# Designing a nanobody against a peptidylprolyl isomerase

The target was a peptidylprolyl isomerase from Mamiellales, possibly one domain of a larger protein. Its binding site combined strand, loop and helix, with charged side chains around more hydrophobic ground.

Target sequence: MTRRFGLKGGLAWLGALTFGVLSEQLKTRRETREAIENTEDVRREDLKTVELPSGVTYVEYTRGGGERVRKQYLCAAKLRARAVSAEEAEAYAYDTESAGREIVWSFGGKLGPPLCRGLEEGVAGMRQGGRRVVRVPARLAFGSDGADFPRGGKIDPDRDVEFDVTLTRVSVPPS

Starting nanobody: QVQLQESGGGLVQAGGSLRLSCAASGNTDSDWAWGWYRQAPGKEREFVAAILWDGSTIYADSVKGRFTISRDNAKNTVYLQMNSLKPEDTAVYYCASGFDGYWGQGTQVTVSS

Predicted complex (target, then binder):
């Protein structure tokens, strides 16, 4: 650092850094506000089961706002998972609220429990703030391996799985 | 608005082949997933085949080894090659596309013994 950049140079450098950080914080807050403002609960009479090409089905309870999830986007979600039962709901085997933190992953990337291919079929095209209940056939869930979760919950082999997913953050990858 | 146009159905003798096509217009999500379903008279609609965004394929057990799903992303089109057809394959065949669950109107396939 030369003496010619003494106080004036230092102030310009700090101003540039401060502006950059503040600009990113303001952009992030604006994007979050827009997603919240465009989020809307689906009216009860408008609830419907959507059948996807893969055999996954979902019901959307909340439309989110902002960008739709696509391959390589960074997602954060509140997530609950349980095996599908014909007569009565089973207890949730996995619940991010019990774990005290959301699940974060790169969409279309490497997956492991509680994440699976079928869940991503049901999350595709969701927007930040959206909520869906997704029913996933066993072959697109955990298949013959089933899943064991850190807090002792499990999904037995060959079970269809119900996911209750709220997409709390959708981040578009840098170009 | 997404529109799906199915074609290629018809009457064929058992042991024969047909190739179904389904083209999408207005669908920017056609690179996600495609599927085929069928419904025989008096029965519920059943899954036949799907092709996912990564190109992986899924088939119902009743059609494995006889049917092949494929896609042409440049044409926004999915295909179902149906070989060794049986009378039990007689149904209306529907295509599905994207992550919002768009469906075609169906094409009739009739397999005579």
């Amino acid at each position: 650092m030369t003496r010619r950049f003494g106080l004036k140079g230092g102030l310009a450098w700090l101003g540039a850094l401060t502006f950059g950080v503040l600009s990113e914080q303001l952009k992030t807050r604006r994007e979050t506000r827009e997603a919240i403002e465009n989020t809307e609960d689906v009216r009860r009479e408008d609830l419907k089961t959507v059948e996807l090409p893969s055999g996954v089905t979902y019901v959307e309870y909340t439309r989110g706002g902002g960008e739709r999830v696509r391959k390589q986007y960074l997602c954060a979600a509140k997530l609950r998972a349980r095996a599908v039962s014909a007569e009565e709901a089973e207890a949730y085997a996995y619940d991010t609220e019990s774990a005290g933190r959301e699940i974060v992953w790169s969409f279309g990337g490497k997956l492991g429990p509680p994440l699976c291919r079928g869940l991503e079929e049901g999350v595709a095209g969701m927007r930040q703030g959206g909520r869906r209940v997704v029913r996933v056939p066993a072959r697109l869930a955990f298949g013959s391996d089933g899943a064991d979760f850190p807090r002792g919950g499990k999904i037995d082999p060959d079970r269809d799985v119900e996911f209750d997913v709220t997409l709390t953050r959708v981040s578009v990858p840098p170009s | 608005q997404v529109q799906l146009q199915e074609s290629g159905g018809g009457l064929v003798q058992a042991g024969g082949s047909l190739r179904l096509s389904c083209a999408a217009s207005g669908n920017t999500d056609s690179d996600w997933a495609w599927g085929w379903y069928r419904q025989a008279p008096g029965k519920e609609r059943e899954f036949v085949a799907a092709i996912l965004w990564d190109g992986s394929t899924i088939y119902a057990d009743s059609v494995k080894g006889r049917f092949t799903i494929s896609r042409d992303n440049a044409k926004n089109t999915v295909y179902l090659q149906m070989n060794s057809l049986k009378p039990e394959d007689t149904a209306v065949y529907y295509c599905a596309s994207g992550f919002d669950g768009y469906w075609g109107q169906g094409t009739q396939v009739t397999v005579s013994s």

Residues are numbered sequentially along each chain, not by an antibody scheme. No experiments were involved: all structures and binding effects were computational predictions.

At the start, the binder's Ala33, Tyr37 and Ala96 surrounded the target's Pro53, while Trp32 and Phe99 lay against the helix bearing the target's Ala124. The binder's Asp29, Arg45, Asp54 and Asp100 formed salt bridges with the target's Arg70, Glu51, Arg117 and Arg68, respectively. Each mutant was built on and compared with the reference, the best design so far. All changes were in the binder.

## 1. S56V and G101H

Together, S56V and G101H were predicted to impair binding severely. Ser56 in CDR2 had hydrogen-bonded to the target's Arg117, and Gly101 in CDR3 had grazed the target's Val50, Glu51 and Leu52. The mutant could not be placed reliably. Valine lacks serine's hydroxyl and histidine needs more room than glycine, so either could have been responsible.

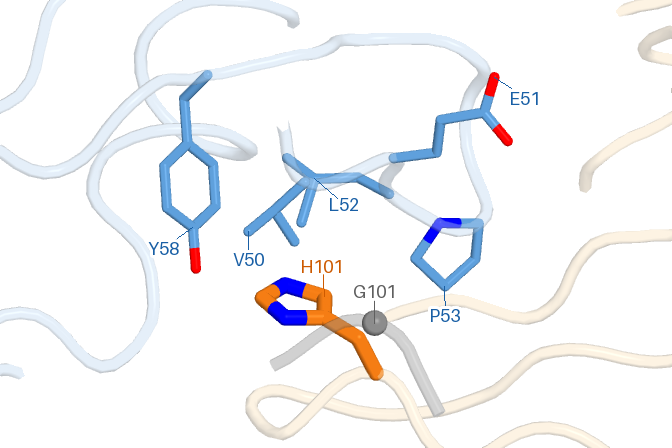
G101H near the target's Val50, Glu51 and Leu52, with the old side chain gray, the new one orange and target residues blue. Each close-up shows one of several predicted models, with close polar atoms joined by dashes; the text counts only contacts that most of the models share.

## 2. G101L

G101L alone scored far below the reference in predicted binding, and no dependable complex emerged. Glycine's slight contact with the target's Val50 to Leu52 may have reflected a tight space, or CDR3 may have needed a backbone shape that glycine adopts most easily.

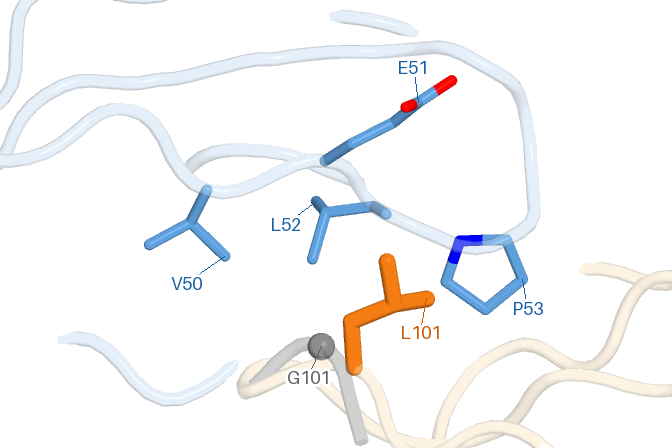
G101L beside the target's Val50, Glu51, Leu52 and Pro53.

## 3. F99D

A large predicted loss followed F99D. The CDR3 phenylalanine had rested against the target's Arg68, Ala124 and Gly125, whereas aspartate left the binding mode uncertain. Despite the nearby arginine, a carboxylate was probably too costly to strip of water on this patch.

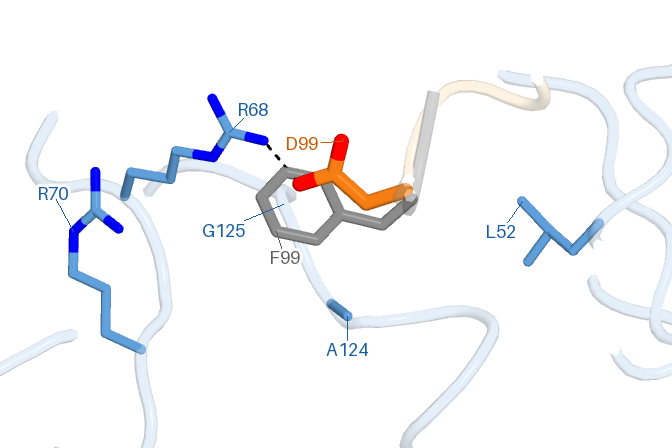
F99D near the target's Arg68, Ala124 and Gly125.

## 4. F99V

With F99V, predicted binding was improved. Valine gave up the ring's contacts with the target's Arg68 and Gly125 but stayed against Ala124, and its backbone hydrogen-bonded to the target's Tyr58. Contacts with the target's Phe107 and Glu121 also passed from the binder's Trp32 to Trp53, and the binder's Leu52 reached Glu121. The benefit may have come from this resettling while position 99 stayed nonpolar. The mutant became the reference.

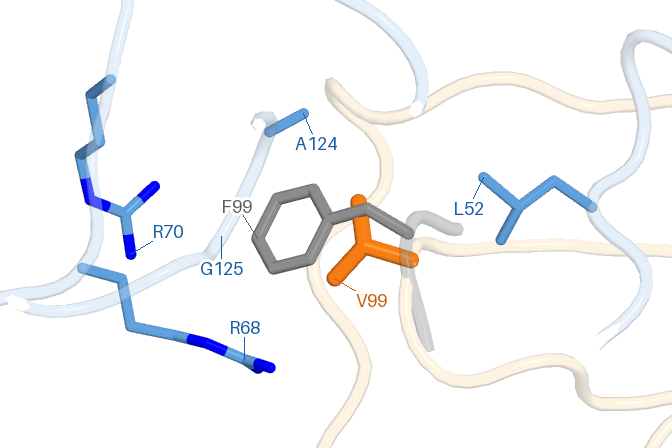
F99V near the target's Leu52, Arg68, Ala124 and Gly125.

## 5. A50K and L52S

The CDR2 pair A50K and L52S was predicted to be very damaging. Ala50 had lightly touched the target's Pro53 and Ser54, and the binder's Leu52 had leaned on Ser54 and Glu121. No trustworthy arrangement was found. Crowding by lysine and lost packing with serine were both plausible causes.

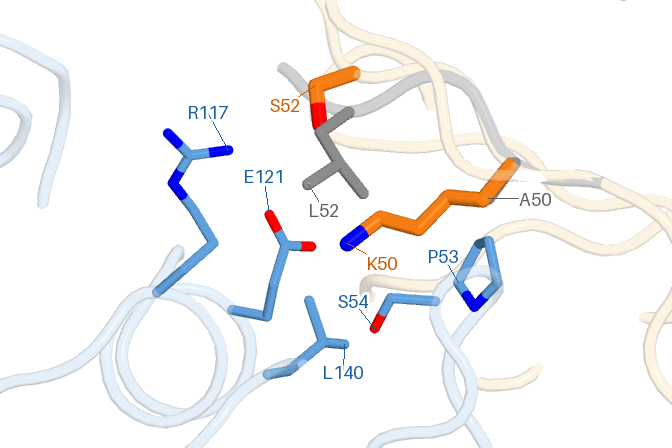
A50K and L52S laid onto the earlier design's pose, near the target's Pro53, Ser54 and Glu121.

## 6. A33K and S97T

Predicted binding fell sharply with A33K and S97T. Ala33 in CDR1 had sat against the target's Pro53, with Ser97 in CDR3 at its fringe. The new complex was too uncertain to interpret. A long, charged lysine seemed a poor partner for a proline ring, although threonine's added methyl may also have mattered.

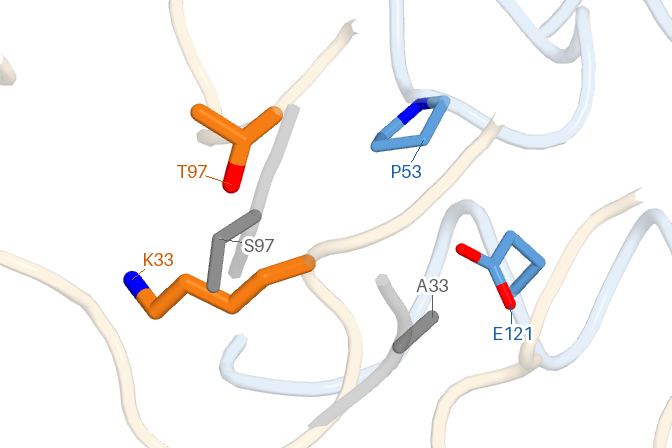
A33K and S97T near the target's Pro53 and Glu121.

## 7. G35M and G98M

Combining G35M with G98M greatly reduced predicted binding and left no credible placement. Both glycines had skimmed the target's Pro53, and Gly98 also its Leu52. Methionine can fill a hydrophobic cavity, but these glycines may instead have been making room for the target's loop.

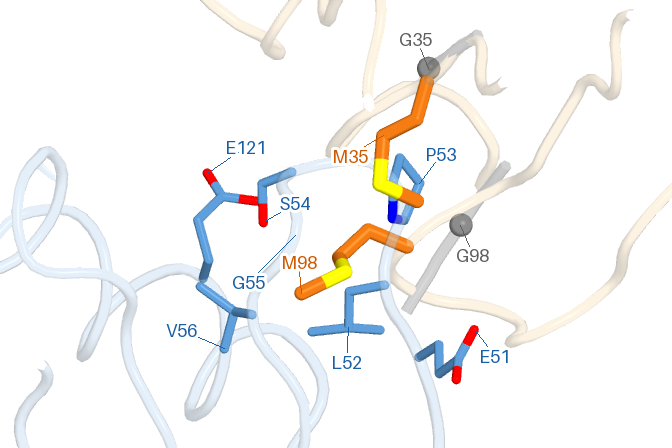
G35M and G98M laid onto the earlier design's pose, around the target's Leu52, Pro53 and Ser54.

## 8. L52N and G98L

The mutant carrying L52N and G98L scored far below the reference, with no reliable predicted complex. A polar amide replaced the leucine lying against the target's Ser54 and Glu121, while a branched side chain replaced the glycine near its Pro53. Weaker packing or crowding could each have explained the loss.

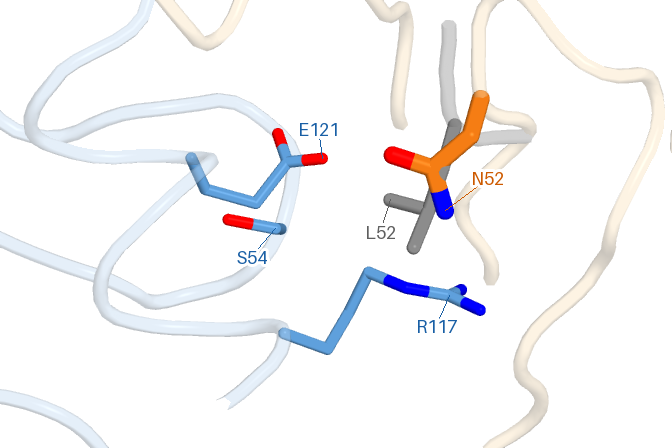
L52N laid onto the earlier design's pose, near the target's Ser54, Arg117 and Glu121.

## 9. G101K

G101K was predicted to impair binding heavily. Lysine might have paired with the target's Glu51, which the glycine had only brushed, but no convincing complex formed. Aromatic, aliphatic and charged replacements had now all fared badly, suggesting a need for glycine's smallness or flexibility.

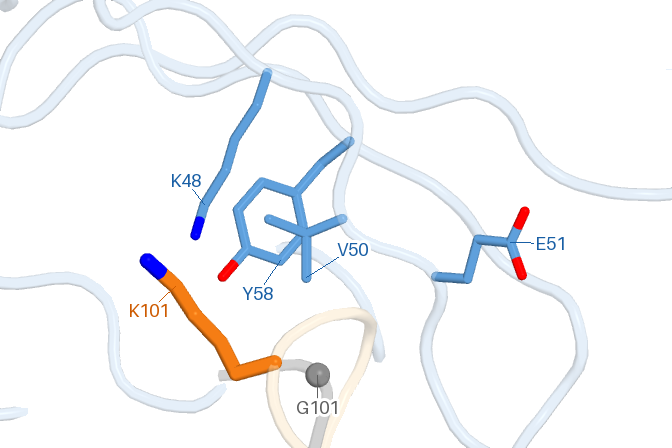
G101K laid onto the earlier design's pose, near the target's Val50, Glu51 and Tyr58.

## 10. G35R

G35R brought a large predicted loss. Gly35 had made only glancing contact with the target's Pro53, yet with arginine the binder could not be positioned with confidence. This single change supported the inference that there was little room here for a long side chain.

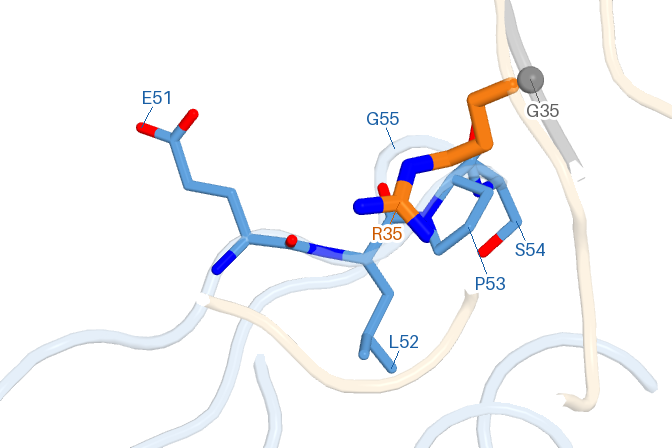
G35R laid onto the earlier design's pose, beside the target's Leu52, Pro53 and Ser54.

## 11. A33K and S97R

Pairing A33K with S97R reduced predicted binding drastically, and the geometry was unresolved. Two long, positive side chains replaced small ones bordering the target's Pro53, probably crowding it. Lys33 had now appeared in two poorly scoring mutants, but never alone, so its own effect remained unknown.

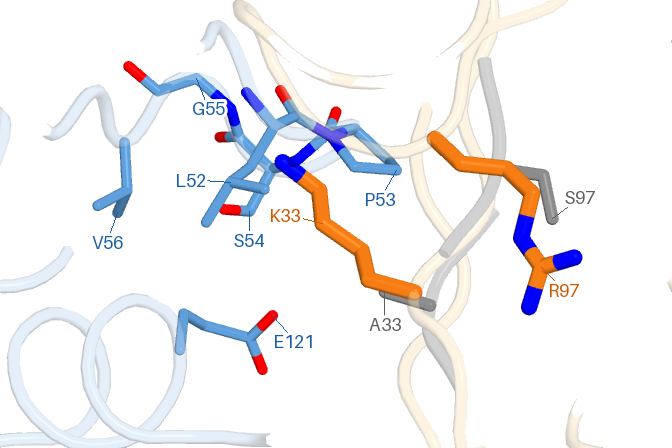
A33K and S97R laid onto the earlier design's pose, near the target's Pro53 and Glu121.

## 12. G35F and D100P

G35F with D100P was predicted to be highly damaging and gave no dependable structure. Phenylalanine put bulk beside the target's Pro53, as methionine and arginine had. Proline removed the charge that had paired with the target's Arg68 and would have constrained the CDR3 backbone. The two effects could not be separated.

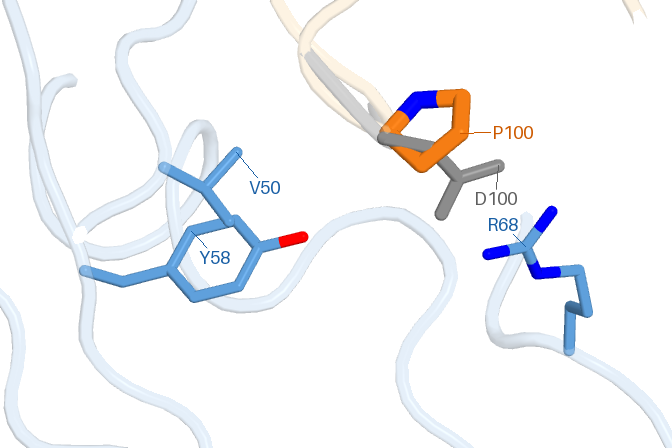
D100P laid onto the earlier design's pose, near the target's Val50, Tyr58 and Arg68.

## 13. D100E

For D100E, predicted binding was greatly reduced. Glutamate, one methylene longer than aspartate, kept the salt bridge with the target's Arg68. Elsewhere, the binder's Trp32 regained the target's Phe107, and its Leu52 lost the target's Glu121. These small shifts did not explain so large a loss.

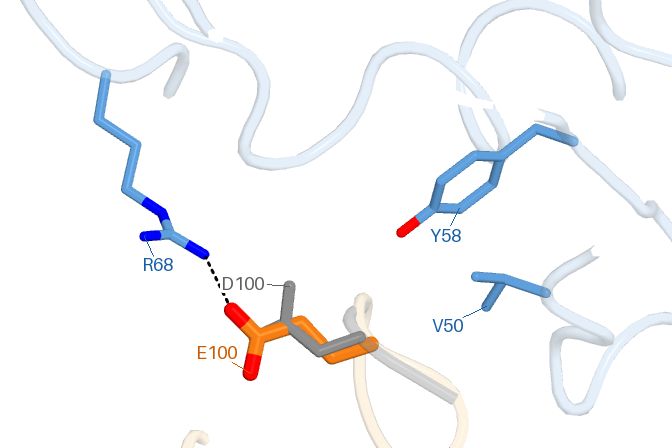
D100E near the target's Val50, Tyr58 and Arg68.

## 14. V99M

V99M was predicted to be tolerated, scoring about level with the reference. Methionine kept the contact with the target's Ala124 but lost the backbone hydrogen bond to its Tyr58. The binder's Trp32 gained contacts with the target's Lys71, Phe107 and Glu121, while its Leu52 and Trp53 lost some packing. Gains and losses apparently balanced, and valine was retained.

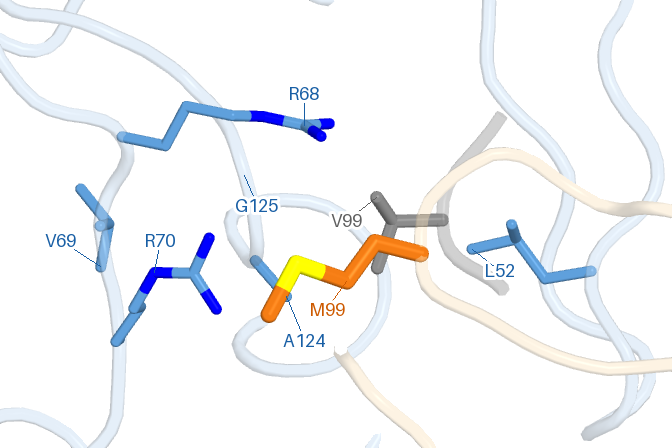
V99M near the target's Arg68, Ala124 and Gly125.

## 15. A96N and V99Y

A predicted gain came from A96N with V99Y. Asparagine preserved alanine's contact with the target's Pro53 and added a hydrogen bond to the backbone of Glu51. Tyrosine kept valine's interactions with the target's Tyr58 and Ala124 and extended to Gly125. In the framework, Phe47 met the target's Ser54, although Tyr37 lost a hydrogen bond to the Pro53 backbone. Either change could have helped, and both entered the reference.

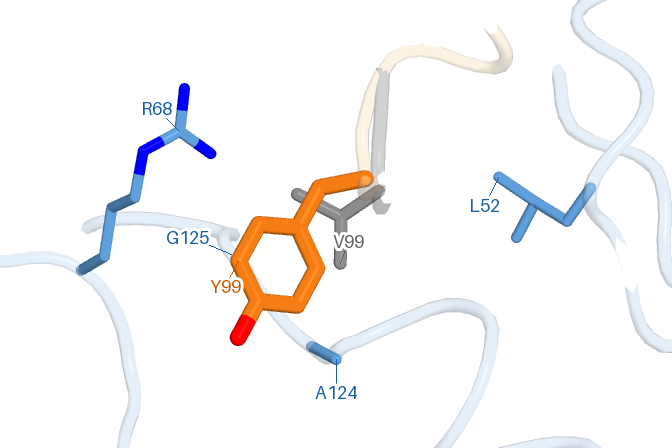
V99Y near the target's Leu52, Arg68, Ala124 and Gly125.

## 16. W34F and N96A

W34F and N96A together were predicted to impair binding substantially. At position 34 in CDR1, either ring only grazed the target's Pro53. Alanine at 96 still touched that proline but could not hydrogen-bond to the target's Glu51 backbone. That bond may have mattered, but earlier references had managed with alanine, and a smaller ring at 34 could have disturbed the nanobody's core.

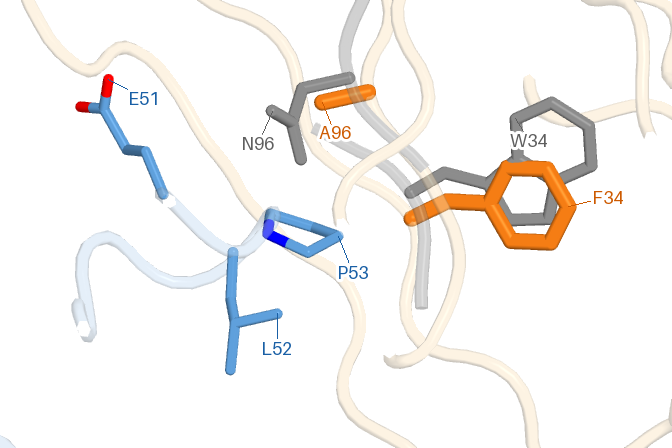
W34F and N96A near the target's Glu51, Leu52 and Pro53.

## 17. W53I

W53I was predicted to be advantageous. The CDR2 tryptophan had contacted the target's Lys71 and Gly108 and hydrogen-bonded to Glu121. Isoleucine nestled against the target's Phe107, Glu120, Glu121 and Ala124, with its backbone hydrogen-bonding to Lys71 and Glu121. A compact, branched side chain seemed to fit this helix face better, even though the binder's Leu52 lost contact with the target's Arg117. The change was carried forward.

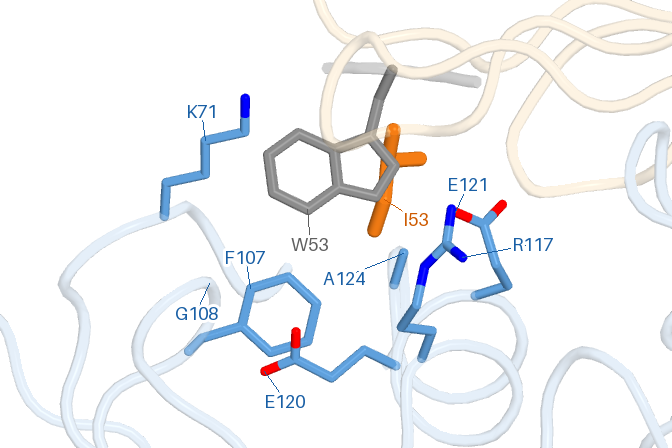
W53I among the target's Lys71, Phe107, Glu120, Glu121 and Ala124.

## 18. Y99F and D100Y

With Y99F and D100Y, predicted binding was improved. Phenylalanine covered the target's Arg68, Ala124 and Gly125, as tyrosine had in the reference, but lost the backbone hydrogen bond to Tyr58. Tyr100 exchanged aspartate's salt bridge for contact with the target's Gly125 and a hydrogen bond to its backbone. The binder's Asp29 and Asp31 now paired with Arg68, perhaps compensating for the missing charge. Neither change was isolated, and both were kept.

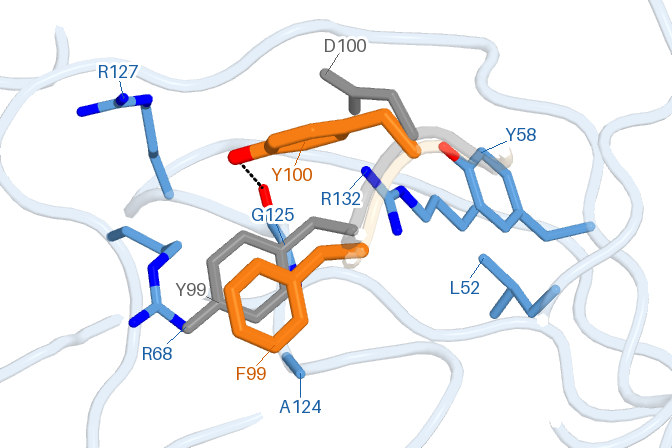
Y99F and D100Y near the target's Tyr58, Arg68, Ala124 and Gly125.

## What the predictions favored

The last mutant was the best design, with a confidently modelled interface and predicted binding far above the start. Its net changes were W53I, A96N and D100Y, since position 99 had returned to phenylalanine.

Final nanobody: QVQLQESGGGLVQAGGSLRLSCAASGNTDSDWAWGWYRQAPGKEREFVAAILIDGSTIYADSVKGRFTISRDNAKNTVYLQMNSLKPEDTAVYYCNSGFYGYWGQGTQVTVSS

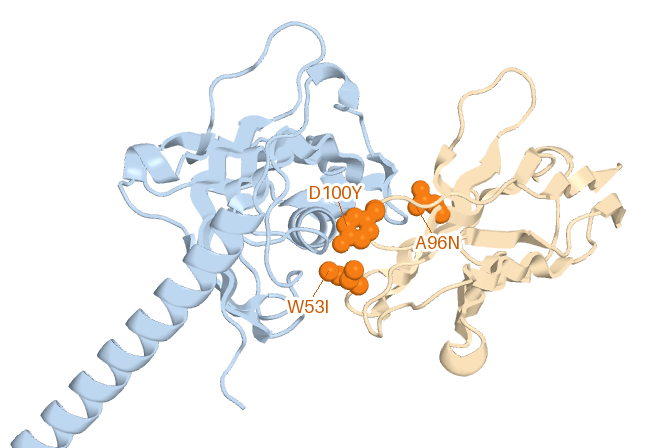
The final complex, with the target pale blue, the binder pale orange and side chains differing from the start as orange spheres.

The predictions favored a close fit around the target's Pro53. The binder's Ala33, Tyr37 and Asn96 enclosed it, with the latter two hydrogen-bonding to nearby target backbone. Small residues appeared to suit this region: every mutant that replaced the binder's Gly35, Gly98 or Gly101, or enlarged Ala33, Ala50 or Ser97, suffered a large predicted loss, though many carried two changes.

Around the target's Glu121, Ala124 and Gly125, the models favored mainly hydrophobic partners: leucine at binder position 52, isoleucine at 53, a nonpolar or aromatic residue at 99, and tyrosine at 100 alongside Phe99. Charge pairing completed the interface, with the binder's Asp29 and Asp31 facing the target's Arg68, Asp29 also its Arg70, Asp54 its Arg117, and Arg45 its Glu51.

The predictions argued against aspartate at binder position 99, against assuming that glutamate could stand in for aspartate at 100, and above all against adding bulk where the binder's glycines approached the target's Val50 to Pro53.